Designing an antibody Fv against MazF2

Our target is the probable endoribonuclease MazF2 from Mycobacterium tuberculosis: MRRGELWFAATPGGDRPVLVLTRDPVADRIGAVVVVALTRTRRGLVSELELTAVENRVPSDCVVNFDNIHTLPRTAFRRRITRLSPARLHEACQTLRASTGC

Our starting antibody Fv, with each chain numbered sequentially, is: VH: EVQLLESGGGLVQPGGSLRLSCAASGFTLSTYSMSWVRQAPGKGLEWVSSIDSSGGDTYYADSVKGRFTISRDNSKNTLYLQMNSLRAEDTAVYYCARTPLGSEGSYYALDVWGQGTTVTVSS VL: QAVLTQPASLSASPGASASLTCTLRSGISAGRYYIYWYQQKPGSPPQYLLRYASDSNKQQGSGVPSRFSGSKDASANAGILLISGLQSEDEADYYCMIYLNDRYVFGGGTKLTVL

Here is the predicted structure of the unmutated complex.
Amino acid sequence: MRRGELWFAATPGGDRPVLVLTRDPVADRIGAVVVVALTRTRRGLVSELELTAVENRVPSDCVVNFDNIHTLPRTAFRRRITRLSPARLHEACQTLRASTGC
Amino acid sequence: EVQLLESGGGLVQPGGSLRLSCAASGFTLSTYSMSWVRQAPGKGLEWVSSIDSSGGDTYYADSVKGRFTISRDNSKNTLYLQMNSLRAEDTAVYYCARTPLGSEGSYYALDVWGQGTTVTVSS
Amino acid sequence: QAVLTQPASLSASPGASASLTCTLRSGISAGRYYIYWYQQKPGSPPQYLLRYASDSNKQQGSGVPSRFSGSKDASANAGILLISGLQSEDEADYYCMIYLNDRYVFGGGTKLTVL
Repeated sequence: MRRGELWFAATPGGDRPVLVLTRDPVADRIGAVVVVALTRTRRGLVSELELTAVENRVPSDCVVNFDNIHTLPRTAFRRRITRLSPARLHEACQTLRASTGC
Repeated sequence: EVQLLESGGGLVQPGGSLRLSCAASGFTLSTYSMSWVRQAPGKGLEWVSSIDSSGGDTYYADSVKGRFTISRDNSKNTLYLQMNSLRAEDTAVYYCARTPLGSEGSYYALDVWGQGTTVTVSS
Repeated sequence: QAVLTQPASLSASPGASASLTCTLRSGISAGRYYIYWYQQKPGSPPQYLLRYASDSNKQQGSGVPSRFSGSKDASANAGILLISGLQSEDEADYYCMIYLNDRYVFGGGTKLTVL
């Protein structure tokens, strides 16, 4: 899995789509990957990044919920769904900054 | 040029029905979330209904739920609002509006509006 | 009661600044939401002006002059639209909006008069 990819993965809240945030693993040998869960409920919060279905090649409109961050082992990843464009990934990083106050 | 054009407004009696249309040009309507917003004479803006870009999920204001139905026809690039059981308080200018894509940077903004179509419900 | 509250009217002089407030209901924190602003001139549809979450998370609408800007007042639980260098064409109705749990919610609007 690479940064900016969407994967179906096992999280503490059950199997769901996640966005991979950990920088590309070529330089990183840690056995854990930082992810953010996707949710279908859209609350309108500054901590959410909207993903429109056709544009982002996801099954339905959803959000990346940056209030729902996990560290997952590599064995938790089931299958790759898609990869966000560089522009959308940049927005994801900005949304993470907004949600954490950095 | 991205444009929206509403039609189908008119004078109708209470209890009647109308179907509003919103023709889209310059973009593919089915890839965007779309909304209807109304404005009663001399009053503010009131959100009425939305349909998401996947087309499966629809949302309604409590004041219209059960009476109005939002839909679209992708082959005609057209959004619809079916209004049934019309009441005097439904009298308004009805606008259709578009939410930009996430890549266009305007989360939930209504960035393109039509000119509106007037619905008058009176005896 | 209302989710968003705006004063009904505001007056300001040409060349001055106007500060339009949008107060969120108790229990809904302005700091957690994007605040969207729209301008409507008589006889015309609304036009999107800008959205504001923070100075590092904001967006100007297409063609909207930089003299329109957003901010938030945390102590007042409010979004603010600042219009500097007021011009006669800025006389209009101004609406704030938030997206809240799959619904769009508008404020009642403020009529800005430039005298």

Every structure and binding outcome here is predicted, and nothing has been measured.

1. We begin with light R32->F in CDR-L1. The arginine lies against target L45, shares a backbone hydrogen bond with target V46 and sits near the like-charged target R43. The predicted verdict is inconsequential, so the starting design remains the running best. Phenylalanine keeps the backbone bond but loses the packing, which may cancel any relief from charge repulsion.

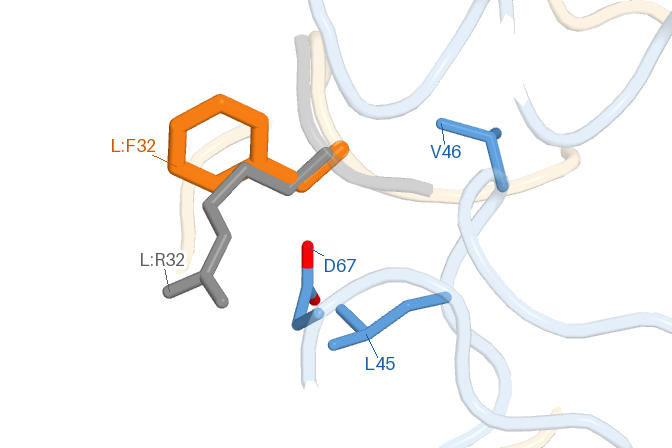
Light R32->F beside target L45, V46 and D67, with the old side chain gray, the new one orange and target residues blue. These views use one predicted model apiece and draw its polar contacts as dashes; the text counts only contacts that most of the models share.

2. Next comes heavy G102->Y in CDR-H3, where the glycine backbone hydrogen-bonds to target E55. Modelled in the complex, this variant seems no different as a binder, and we leave it. Tyrosine keeps that bond, rests against target R88 and E91, and hydrogen-bonds to the latter. Heavy S53 and S103 each lose a hydrogen bond, however, perhaps offsetting the gain.

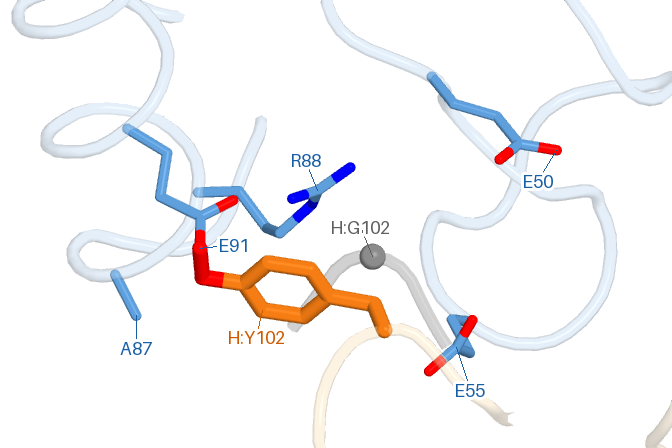
Heavy G102->Y, shown with target E55, R88 and E91.

3. Heavy G102->P replaces the same glycine, with its bond to target E55. This mutation is predicted to improve binding and becomes the running best. Proline, having no backbone amide hydrogen, gives up the bond, but its ring settles against target E50 and T52. That snug fit, and possibly a stiffer loop, may offer what the larger tyrosine does not.

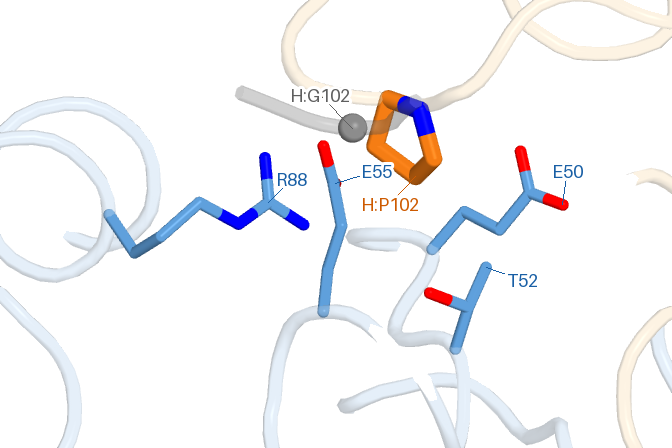
Heavy G102->P, shown with target E50, T52 and E55.

4. Now we pair heavy Y59->E in CDR-H2 with light D102->Y in CDR-L3. Both original residues hydrogen-bond to target R42, and the aspartate also forms a salt bridge with it and touches target T41. The pair is computed to hurt binding badly and is dropped. Heavy E59 finds no lasting contact, while light Y102 bonds to target T41 and the R42 backbone but cannot form the salt bridge. A looser grip on that arginine is the likely cause, though either mutation could contribute.

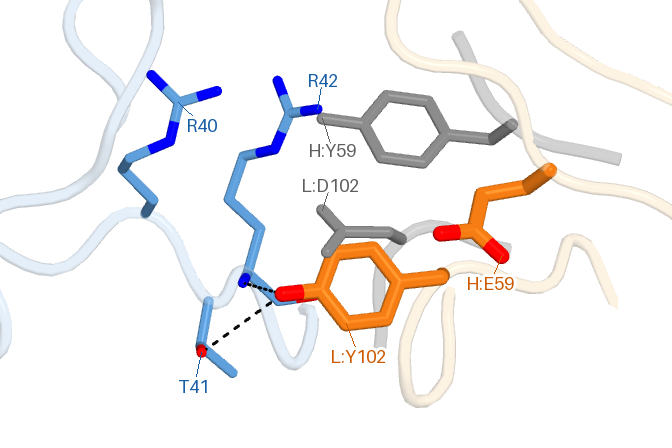
Light D102->Y and heavy Y59->E, with target R40, T41 and R42.

5. Light Y99->K and N101->D both fall in CDR-L3. The tyrosine leans on target R42 and G44, and the asparagine pairs its backbone with target R42 and R43. With these mutations, the binder is expected to hold the target less firmly, so the running best stands. Light K99 bonds to the target R42 backbone and light D101 forms a salt bridge with target R43, but light D101 and D102 lose their backbone pairing with target R42. Lysine may be unwelcome beside these arginines.

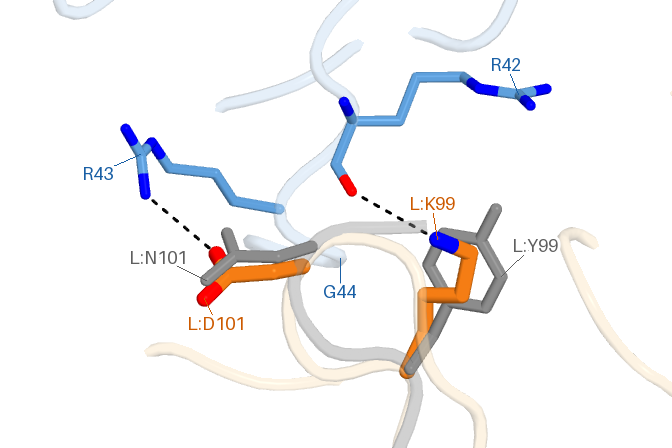
Light Y99->K and N101->D, with target R42, R43 and G44.

6. This trial combines heavy Y107->R with light R32->M, Y34->W and A53->D. Heavy Y107, in CDR-H3, covers target L49 and E50. Light R32 contacts target L45 and V46 and now forms a salt bridge with target D67. Light Y34 rests on target V46, which light A53 only grazes. The predicted verdict is detrimental, and none is kept. All three new light residues contact target V46, but the salt bridge disappears, and heavy R107 trades packing for a bond to the target E48 backbone. Heavy Y108 also leaves target E50. Any of these losses could matter.

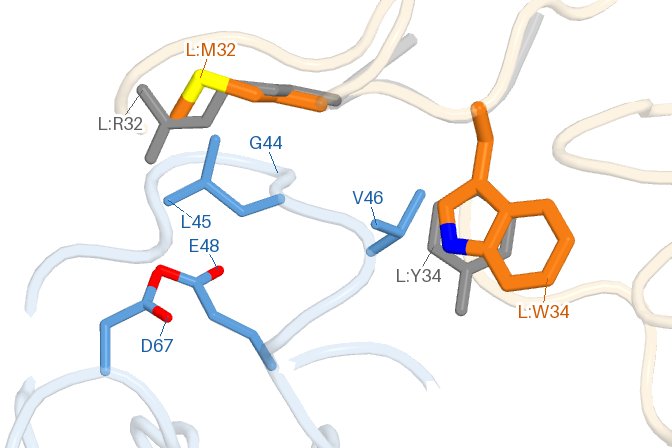
Light R32->M and Y34->W, with target L45, V46 and D67.

7. Here we have heavy D52->S and Y107->S with light Y99->F and N101->D. Heavy D52, in CDR-H2, presses against the like-charged target D61, heavy Y107 covers target L49 and E50, and the light pair engages target R42 through G44. The modelled variant appears to be a stronger binder, and all four mutations enter the running best. Heavy S52 removes the charge clash, and heavy S107 hydrogen-bonds to target E50. Light F99 stays on target R42, and light D101 retains the backbone pairing. Small, neutral hydroxyl groups plausibly suit these acidic sites, but we cannot credit any one mutation.

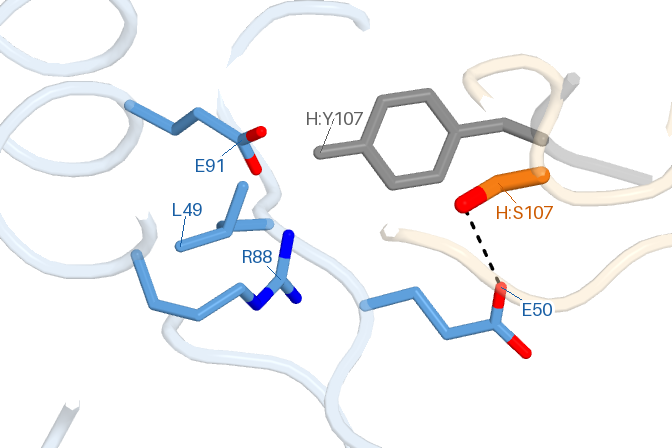
Heavy Y107->S, shown with target L49, E50, R88 and E91.

8. We turn to heavy L101->P and Y108->W with light F99->L and D101->N. In CDR-H3, heavy L101 brushes target E55 and heavy Y108 lies against target R42 and E50. Light F99 touches target R42, and light D101 pairs with the target R42 and R43 backbone. By prediction, the set probably makes no difference to binding, and it is not kept. Proline packs against target E55, tryptophan hydrogen-bonds to target E50, and both tryptophan and leucine reach target G44. Lost contacts from heavy T31, S53 and S107 may balance those gains.

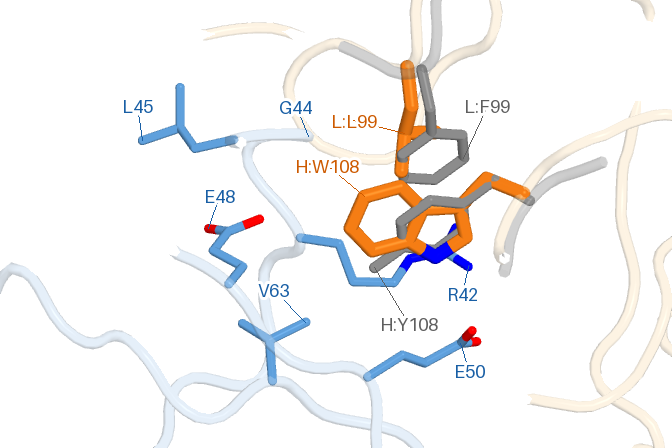
Heavy Y108->W and light F99->L, with target R42, G44 and E50.

9. Light Y34->R replaces a CDR-L1 ring resting on target L45 and V46. It looks binding-neutral in the model, so the tyrosine stays. Arginine still touches target V46 and hydrogen-bonds to the backbone of target G44, L45 and E48. Meanwhile, light R32 loses its salt bridge and heavy Y108 leaves target R42, so we may simply be exchanging contacts.

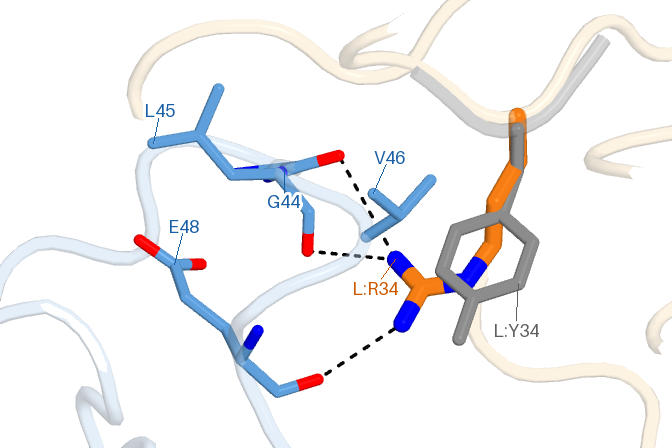
Light Y34->R, shown with target G44, L45, V46 and E48.

10. Consider light D101->E and D102->N. The first aspartate pairs with the backbone of target R42 and R43, and the second holds target R42 through packing, hydrogen bonds and a salt bridge. With this pair, the predicted hold on the target is less firm, and we discard it. Backbone pairing survives, and light N102 still hydrogen-bonds to target R42, but the salt bridge is gone. Since asparagine is about the size of aspartate, charge may be what matters, and an acid next door apparently cannot substitute.

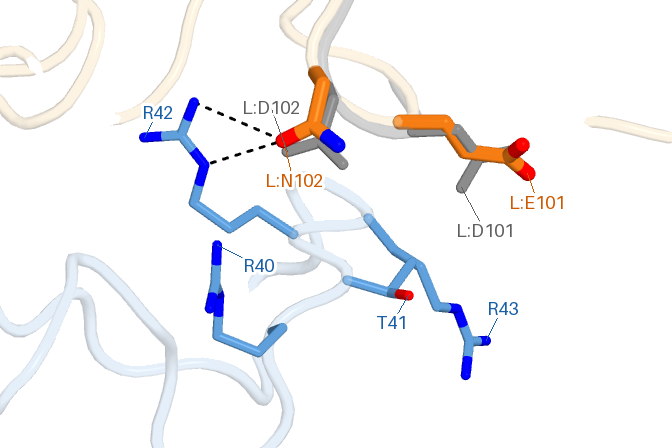
Light D101->E and D102->N, with target T41, R42 and R43.

11. Now take heavy L101->R and P102->G with light F99->Y and D101->N. The leucine skims target E55, the proline sits against target E50 and T52, and the light pair contacts target R42 and R43. The computed verdict is detrimental, leaving the running best unchanged. Heavy R101 packs against target E55, heavy G102 bonds to target E55 and R88, and light Y99 bonds to target R42. Yet the proline's packing vanishes and light N101 loses its backbone pairing. Given trial 3, removing the proline is a reasonable suspect.

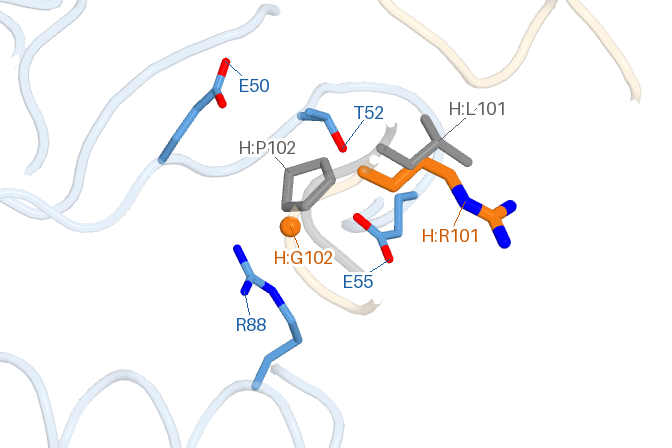
Heavy P102->G and L101->R, with target E50, T52, E55 and R88.

12. Light R32->V and D102->T replace the salt-bridge partners of target D67 and R42, respectively. Modelled with the target, this variant seems a weaker binder and is set aside. Valine preserves the contacts with target L45 and V46, and threonine keeps only a backbone bond to target R42. Both salt bridges are lost. Because light position 32 tolerates phenylalanine in trial 1, suspicion falls more on losing the aspartate.

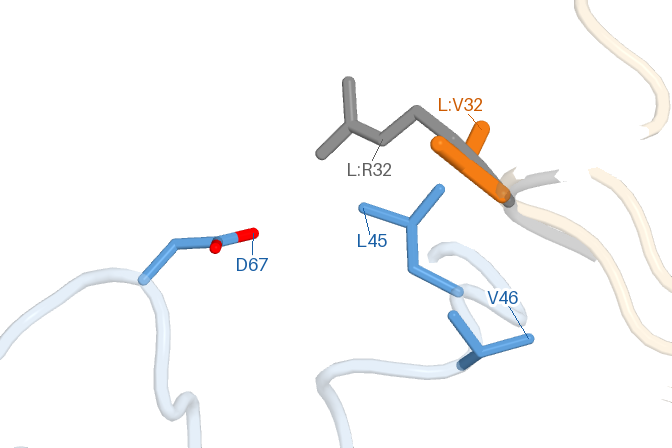
Light R32->V, shown with target L45, V46 and D67.

13. Heavy S54->Q comes with light Y34->W, F99->Y and D102->L. The serine, in CDR-H2, hardly reaches target A53, light Y34 lies on target L45 and V46, and light F99 and D102 both hold target R42. The combination is predicted to impair binding severely and is dropped. Glutamine meets target V54, tryptophan keeps only target V46, and tyrosine hydrogen-bonds to target R42. Leucine touches that arginine too, but cannot balance its charge. The missing salt bridge is again a plausible cause, though it is not isolated.

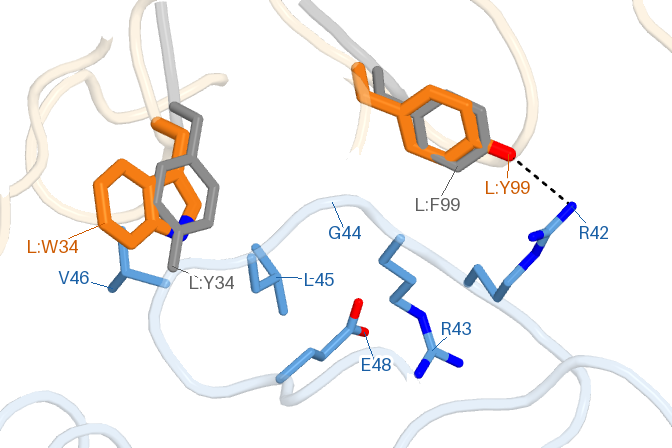
Light Y34->W and F99->Y, with target R42, G44, L45 and V46.

14. Next are heavy S107->R and light G31->E. The serine hydrogen-bonds to target E50, and the glycine, in CDR-L1, just brushes target V46. The pair looks binding-neutral in the prediction and is not carried forward. Arginine bonds to the target E48 backbone instead, perhaps replacing what serine supplies, while glutamate remains at the fringe of the interface.

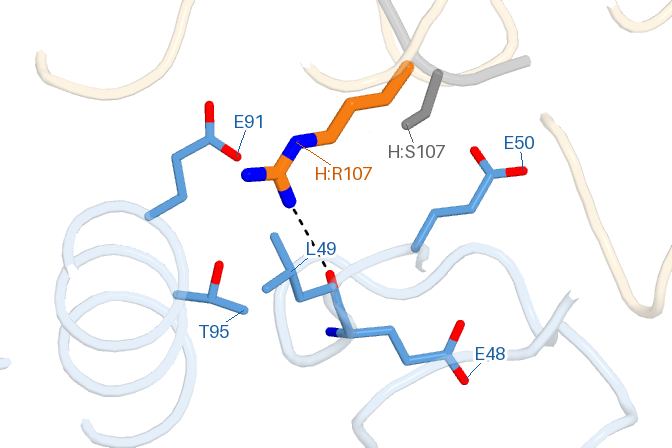
Heavy S107->R, shown with target E48, L49 and E50.

15. We now take heavy L101->R with light D101->N. The leucine grazes target E55, and the aspartate pairs with the backbone of target R42 and R43. With these mutations, the binder is predicted to hold slightly more firmly, and it becomes the running best. Both positions keep much the same contacts, so these do not explain the gain, although arginine may feel some attraction to target E55. Both mutations also appear in trial 11, which suggests that its setback involves heavy P102->G, light F99->Y or both.

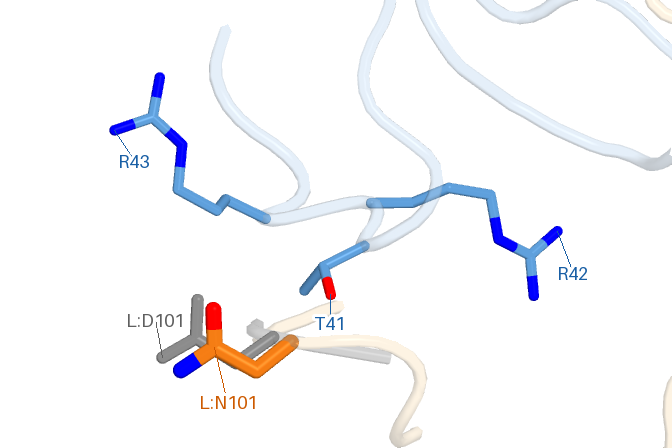
Light D101->N, shown with target T41, R42 and R43.

16. Heavy Y32->H, in CDR-H1, is paired with heavy S107->R. The tyrosine has no consistent target contact, while the serine touches and hydrogen-bonds to target E50. The predicted verdict is detrimental, and the running best stands. Histidine likewise finds no steady partner, and arginine only skims target E48, L49, E50 and T95. Unlike in trial 14, no new bond replaces the serine's, which may explain the difference, though the histidine could act indirectly.

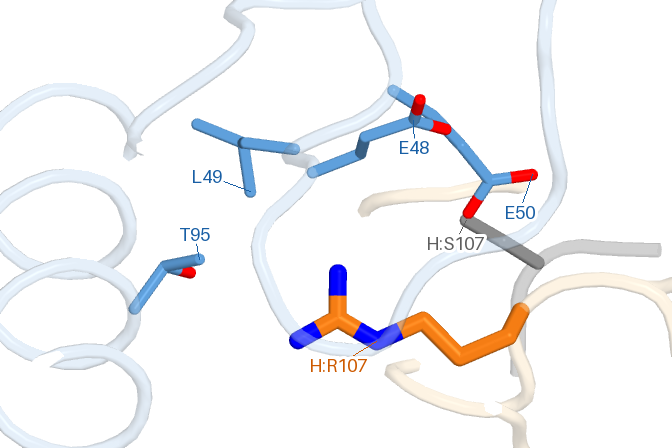
Heavy S107->R, shown with target E48, L49, E50 and T95.

The overall best is the design from trial 15, predicted to bind far better than the start. It carries heavy D52->S, L101->R, G102->P and Y107->S, plus light Y99->F, with light position 101 back to its original asparagine.

Its sequence is: VH: EVQLLESGGGLVQPGGSLRLSCAASGFTLSTYSMSWVRQAPGKGLEWVSSISSSGGDTYYADSVKGRFTISRDNSKNTLYLQMNSLRAEDTAVYYCARTPRPSEGSSYALDVWGQGTTVTVSS VL: QAVLTQPASLSASPGASASLTCTLRSGISAGRYYIYWYQQKPGSPPQYLLRYASDSNKQQGSGVPSRFSGSKDASANAGILLISGLQSEDEADYYCMIFLNDRYVFGGGTKLTVL

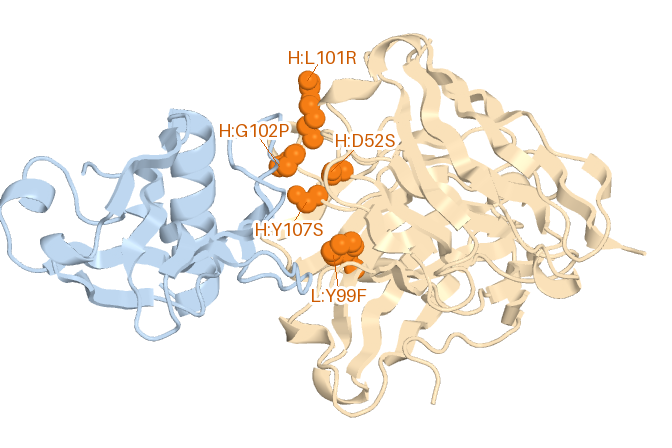
The whole final complex, with the target pale blue, the binder pale orange and side chains that differ from the start as orange spheres.

So what does MazF2 want from a binder? In the light chain, the predictions favor a close hold on the target loop from R42 to V46. That means aspartate at light 102 for the salt bridge to target R42, a ring such as phenylalanine at light 99, and asparagine or aspartate at light 101 with its backbone pairing intact. Light 32 to 34 cover target G44 to V46, with some freedom of side chain at light 32 and 34.

In the heavy chain, which faces a more acidic surface, the best-isolated preference is proline at 102, against target E50 and T52. Heavy S103 bonds to target E55, and heavy Y108 spans target R42 and E50. On evidence from combined mutations, the predictions also favor serine at heavy 52 and 107 and, slightly, arginine at heavy 101.

They argue against replacing light D102, since every such variant fares worse, although always alongside other mutations. More tentatively, they discourage lysine at light 99 and an acid at heavy 52, beside target D61. Larger side chains that add contacts while displacing their neighbors' bring no predicted gain.